# Nanobody mutants modelled against a Rhodospirillales host attachment protein

Target, a host attachment protein from Rhodospirillales (possibly a single domain): MRKHLRLLIVIADGEHARFVRPKENNGLYTESSFNPKTIHERTSDLGTDRPGATYHDGSSAHHALAPRHDLHHMEKEKFGYLIARKLNDMSFRDQFDDLAIVAPAHSLSAIRETLDVITNTKVIGTLAKDLVKVPDQDLWEHVRAWVRPTHRAEV

Starting nanobody (VHH): EVQLVESGGGLVRAGGSLRLSCAASLRTDGISSLVFGWFRQDPGKEREFVAAINLSTGKTSYPDSVKGRFTISKDNARNAVYLQMNNLKPEDTAVYYCAVWVRYYDRPSTQKYWGQGTQVTVSS

The site centred on the target's helical residues Phe92, Val117, Ile118, Thr121 and Lys122, bordered by charged residues including Arg6, Arg93, Asp94, Asp98 and Asp116. The starting nanobody covered the nonpolar portion with Val35, Phe39, Phe49, Ala52 and Trp101, while its CDR3 supplied much of the hydrogen bonding. Residues are numbered sequentially along each chain, without an antibody numbering scheme.

All structures and binding effects here, however plausible, were computed and not measured. Each mutant was built on and compared with the current lead, initially the starting nanobody.

## Ala52→Met + Ser61→Asn + Thr110→Lys

This mutant was predicted to be a large regression from the current lead. In CDR2, Ala52 had rested against target Ile118, and Ser61 had contacted target Asp116 and hydrogen-bonded to the backbone of target Val117. Thr110 in CDR3 had bonded to target Asp98 and Thr121. The mutant could not be placed reliably. Larger side chains may have crowded the interface, but no single mutation could be blamed.

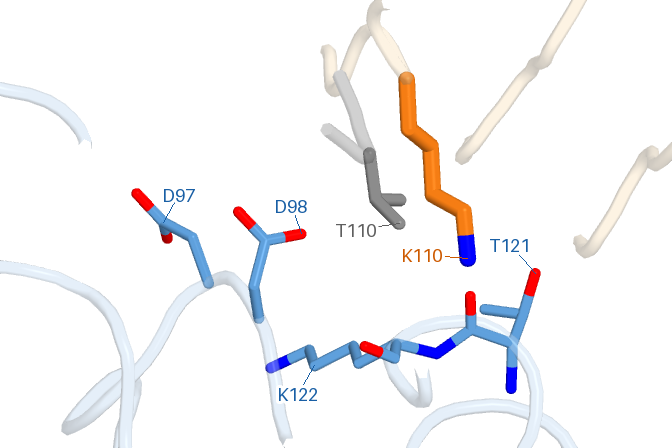
Thr110→Lys overlaid on the earlier pose near target Asp98 and Thr121, with the old side chain gray, the new one orange and target residues blue. These views use one predicted model apiece and draw its polar contacts as dashes; some don't hold up in repeat predictions, and the text doesn't count them.

## Ser61→Lys + Ser109→Asp + Lys112→Gly

Modelling put this combination far behind the current lead, and it yielded no dependable pose. It replaced Ser61 beside target Asp116, put an acid where Ser109 had hydrogen-bonded to the acidic target Asp98, and removed the salt bridge from Lys112 to target Asp94. Charge repulsion and the missing ion pair were plausible causes, although neither was isolated.

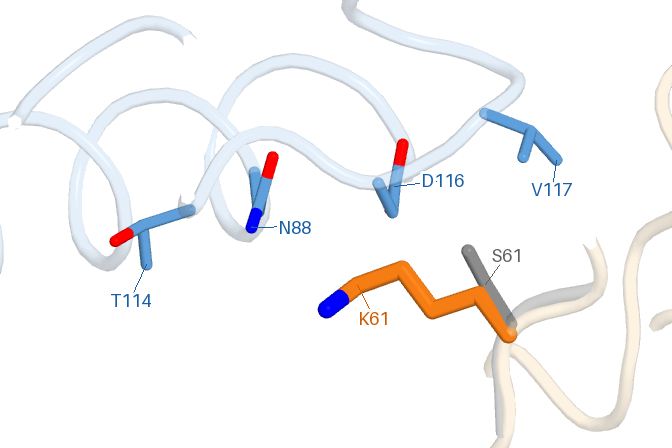
Ser61→Lys overlaid on the earlier pose near target Asp116 and Val117.

## Lys59→Leu

With Lys59→Leu, predicted binding held steady. Lys59 in CDR2 had lain against target Val117, which leucine only grazed. A more hydrophobic residue apparently offered little without closer packing, and lysine was kept.

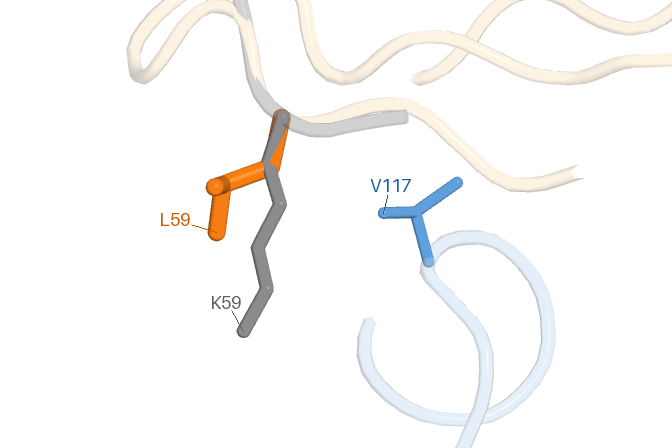
Lys59→Leu beside target Val117.

## Ser33→Ile + Leu55→Trp + Trp101→Tyr

The computed effect of these mutations on binding was unfavorable. Ile33 in CDR1 lost serine's hydrogen bond to target Thr121, and position 55 in CDR2 made no lasting contact with either side chain. Tyr101 in CDR3 still met target Ile118 but lacked tryptophan's packing against target Lys122.

Binder Leu34 gained contact with target Thr121. However, Val35 lost target Ile118, Ser61 no longer packed against target Asp116, and Arg103 lost its bond to the target Thr121 backbone. The smaller ring may have loosened the central packing, though its effect could not be separated from the others.

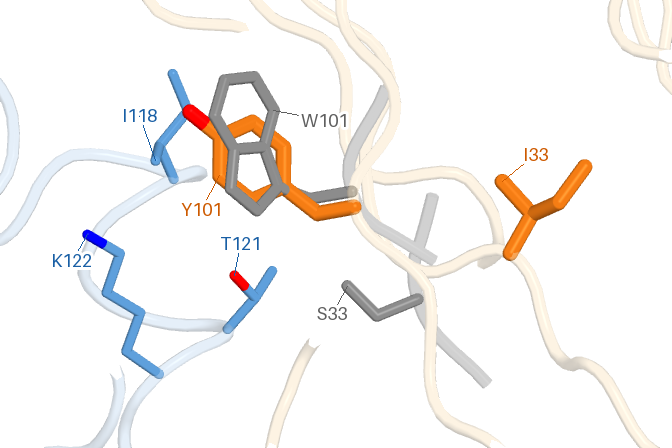
Trp101→Tyr and Ser33→Ile with target Ile118, Thr121 and Lys122.

## Lys112→Arg

Lys112→Arg was a predicted improvement and became the current lead. Like lysine, this CDR3 arginine formed a salt bridge with target Asp94 while lying near the positive target Arg6. Elsewhere, Lys59 lost its packing on target Val117. The contacts did not explain the gain, although arginine's broad guanidinium group may have paired better with the carboxylate.

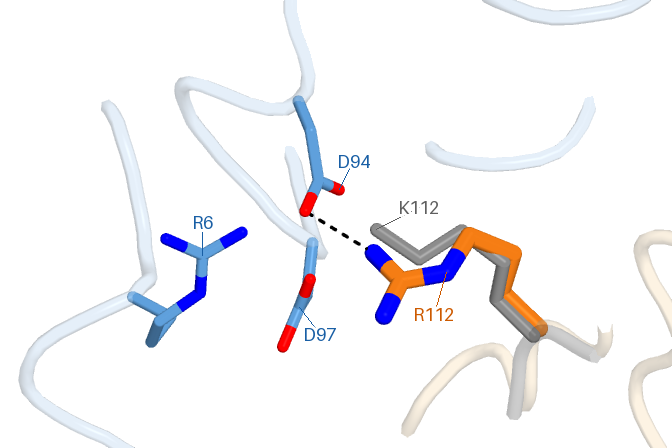
Lys112→Arg among target Arg6, Asp94 and Asp97.

## Ser33→Lys

This mutant came out level with the current lead in the predictions and was not retained. Ser33 had hydrogen-bonded to target Thr121. Lysine instead lay against that residue and reached the backbone of target Val123, while Trp101 lost its packing on target Thr121. The gains and losses may have cancelled.

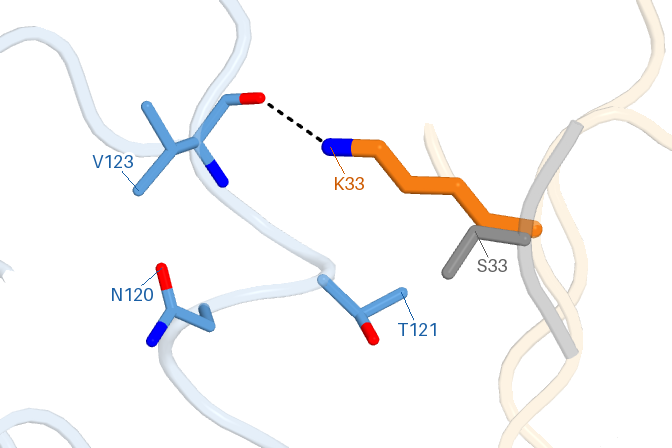
Ser33→Lys near target Asn120, Thr121 and Val123.

## Thr110→Ser

With Thr110→Ser, modelled binding improved, and the mutation was carried forward alongside Arg112. Thr110 had hydrogen-bonded through its backbone to target Lys3 and Asp98, and through its side chain to target Asp98 and the Thr121 backbone. Serine merely brushed target Thr121. Ser33 also lost its bond to that residue, while Lys59 regained contact with target Val117.

The loss of hydrogen bonds left the improvement unexplained. Removing a methyl group may have let CDR3 settle more comfortably.

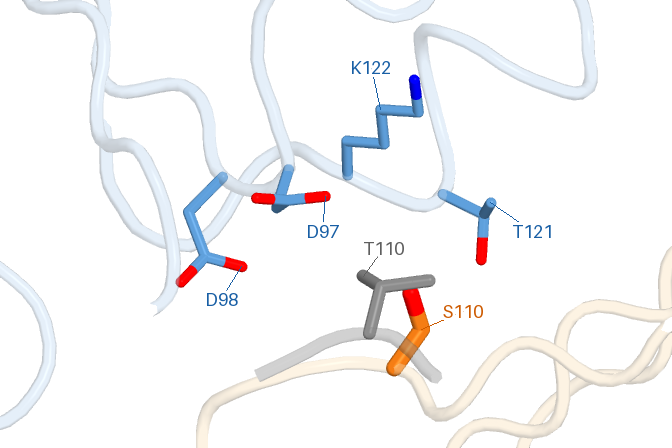
Thr110→Ser near target Asp97, Asp98, Thr121 and Lys122.

## Ser33→Lys in the Ser110 background

On this lead, Ser33→Lys had an unfavorable predicted effect. Serine now made only marginal contact with target Thr121, and lysine bonded to the backbone of target Asn120 instead of Val123 as before. The contacts gave no clear cause for the decline. In neither background did lysine's extra reach bring a benefit.

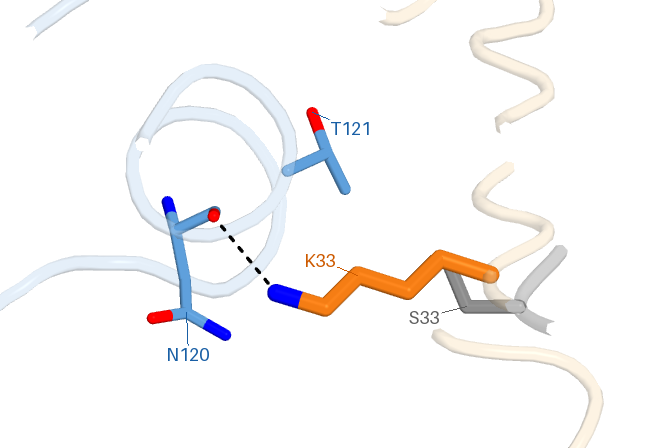
Ser33→Lys beside target Asn120 and Thr121.

## Arg103→Glu

Arg103→Glu was modelled as a large regression from the current lead. Arg103 in CDR3 had hydrogen-bonded to the backbone of target Thr121 and Val123, whereas glutamate held no stable contact. The pose shifted, breaking the hydrogen bonds from Ser61 to target Asp116 and from Ser109 to target Asp98, along with the salt bridge from Arg112 to target Asp94. A carboxylate cannot donate hydrogen bonds to backbone carbonyls, so the mutation probably removed an anchor for the whole binder.

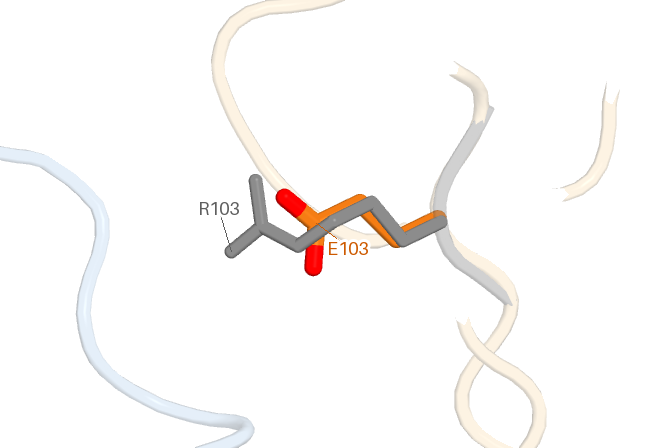
Arg103→Glu with the old binder overlaid on the new pose and no target residue near enough to be drawn.

## Ser33→Asn + Val35→Arg + Ile53→Asn

This combination was predicted to fall far behind the current lead, with no reliable binding geometry. Ser33 had only skimmed target Thr121, and Ile53 in CDR2 had done the same at target Val117. Val35 in CDR1, by contrast, had packed against target Val117, Ile118 and Thr121. A long, charged side chain on that largely nonpolar patch was the likeliest difficulty, though it was not tested alone.

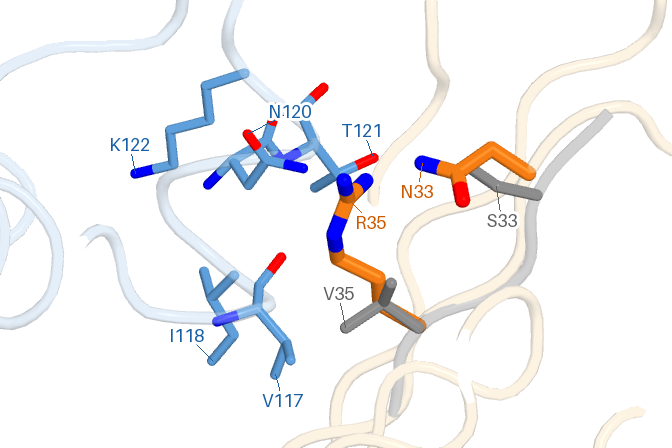
Val35→Arg and Ser33→Asn overlaid on the earlier pose near target Val117, Ile118 and Thr121.

## Lys59→Leu in the Ser110 + Arg112 background

With leucine at position 59, computed binding again held steady, and the lead was unchanged. As before, lysine's packing on target Val117 gave way to a glancing contact, suggesting that this interaction contributed little.

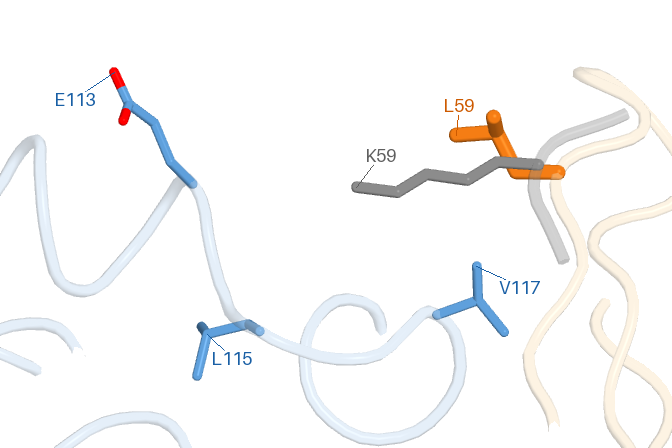
Lys59→Leu near target Glu113, Leu115 and Val117.

## Arg112→Tyr

The predicted effect of Arg112→Tyr was strongly unfavorable. Arg112 had maintained its salt bridge with target Asp94 despite lying close to the positive target Lys3. Tyrosine could not form that ion pair, and the mutant's placement was uncertain. Together with the lysine and glycine variants, this suggested that a positive charge here was worth more than relief from nearby repulsion.

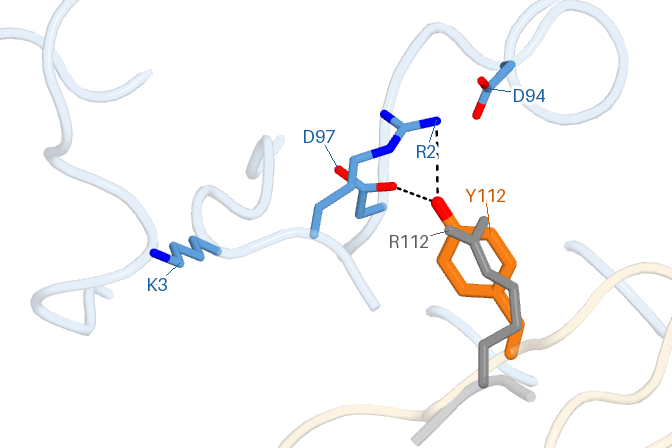
Arg112→Tyr near target Arg2, Lys3, Asp94 and Asp97.

## Lys59→Leu + Thr60→Ser + Arg103→His

This mutant was a predicted improvement, and all three mutations entered the current lead. Leu59 again had only slight contact with target Val117, as did Ser60 in CDR2, where threonine had made no persistent contact. His103 kept arginine's bond to the target Thr121 backbone, gave up the one to target Val123, and added one to the target Thr121 side chain. Binder Pro108 gained packing against target Ile124.

Leu59 alone had been neutral, pointing toward Ser60, His103 or the combination. Histidine can donate hydrogen bonds, unlike glutamate, and may have preserved the anchor in a more compact form.

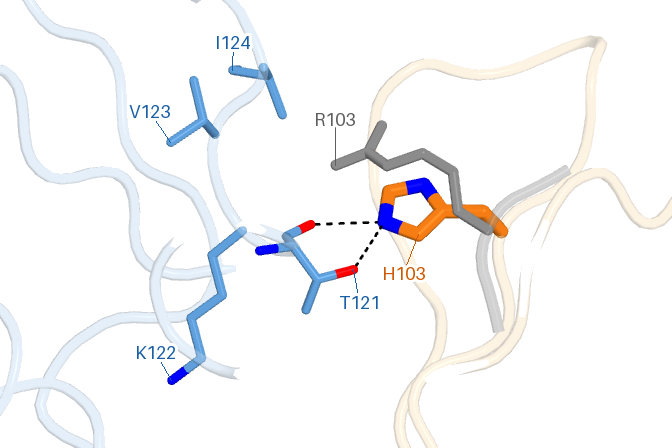
Arg103→His with target Thr121, Lys122, Val123 and Ile124.

## Ile53→Arg

Ile53→Arg came out even with the current lead in the modelling and was not adopted. Both side chains sat at the fringe of target Val117. This CDR2 position was probably peripheral enough to accept a charge without gaining from it.

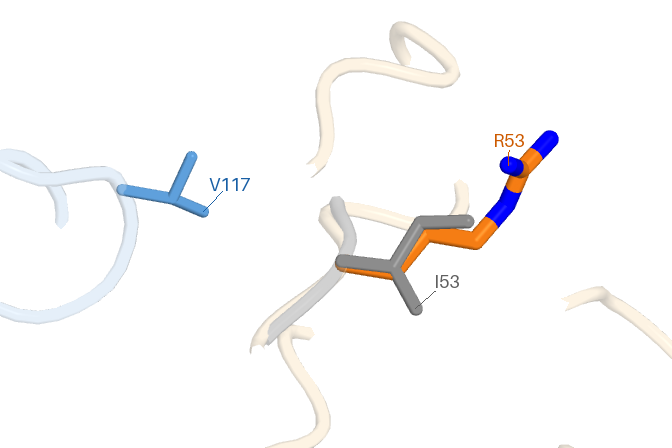
Ile53→Arg beside target Val117.

## Val35→Ile

With Val35→Ile, predicted binding weakened sharply. Valine had nestled against target Val117, Ile118 and Thr121, but the isoleucine mutant gave no trustworthy pose. Since the side chain remained hydrophobic and grew by just one carbon, a tight size limit seemed likely. That would also fit the earlier mutant containing Arg35.

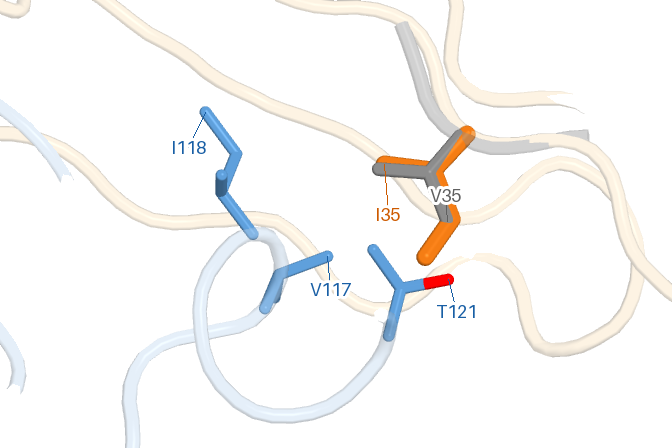
Val35→Ile overlaid on the earlier pose with target Val117, Ile118 and Thr121.

## Gln111→Thr

The computed effect of Gln111→Thr was negligible, and glutamine was kept. Gln111 in CDR3 had lightly brushed target Met1, while threonine made no consistent contact. This touch at the target's N-terminus appeared dispensable.

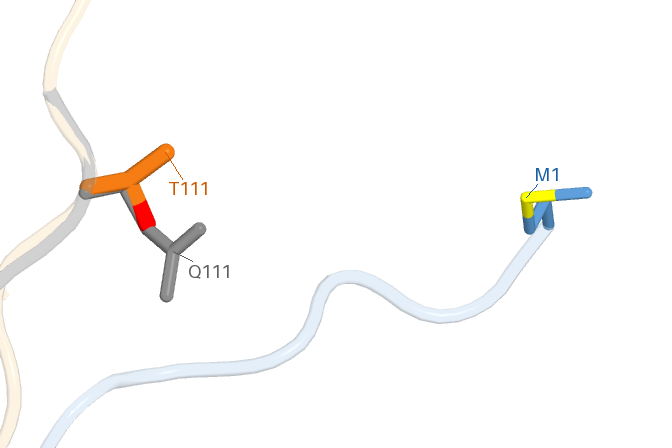
Gln111→Thr near target Met1.

## Final design and preferences of the site

The best design carried Lys59→Leu + Thr60→Ser + Arg103→His + Thr110→Ser + Lys112→Arg. It was predicted to bind far better than the starting nanobody, and its interface was modelled with confidence.

Final nanobody: EVQLVESGGGLVRAGGSLRLSCAASLRTDGISSLVFGWFRQDPGKEREFVAAINLSTGLSSYPDSVKGRFTISKDNARNAVYLQMNNLKPEDTAVYYCAVWVHYYDRPSSQRYWGQGTQVTVSS

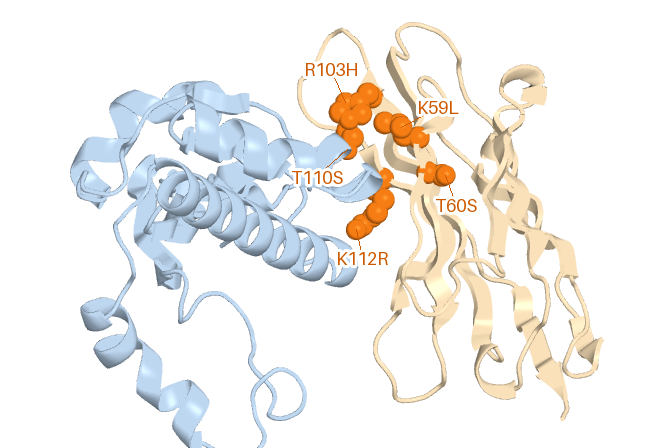
The final complex, with the target pale blue, the binder pale orange and side chains that differ from the start shown as orange spheres.

The predictions favored a closely fitted hydrophobic core. Binder Val35 and Ala52 met target Val117 and Ile118, framework Phe39 and Phe49 covered target Phe92 and Ile118, and Trp101 spanned target Ile118, Thr121 and Lys122. The need for a small side chain was clearest at position 35. Ala52 and Trp101 were changed only in combinations, and the phenylalanines were never varied.

Around that core, the models favored a hydrogen-bond donor at binder position 103 facing target Thr121, a positive residue at 112 facing target Asp94, with arginine preferred, and serine over threonine at 110. The final interface also retained Ser61 and Ser109 bonded to target Asp116 and Asp98, respectively, and framework Glu46 paired with target Arg93. The single mutations tried at binder positions 53, 59 and 111 mattered little, and lysine at 33 offered no advantage. The predictions argued most clearly against extra bulk at binder position 35, an acid at 103 and loss of the positive charge at 112.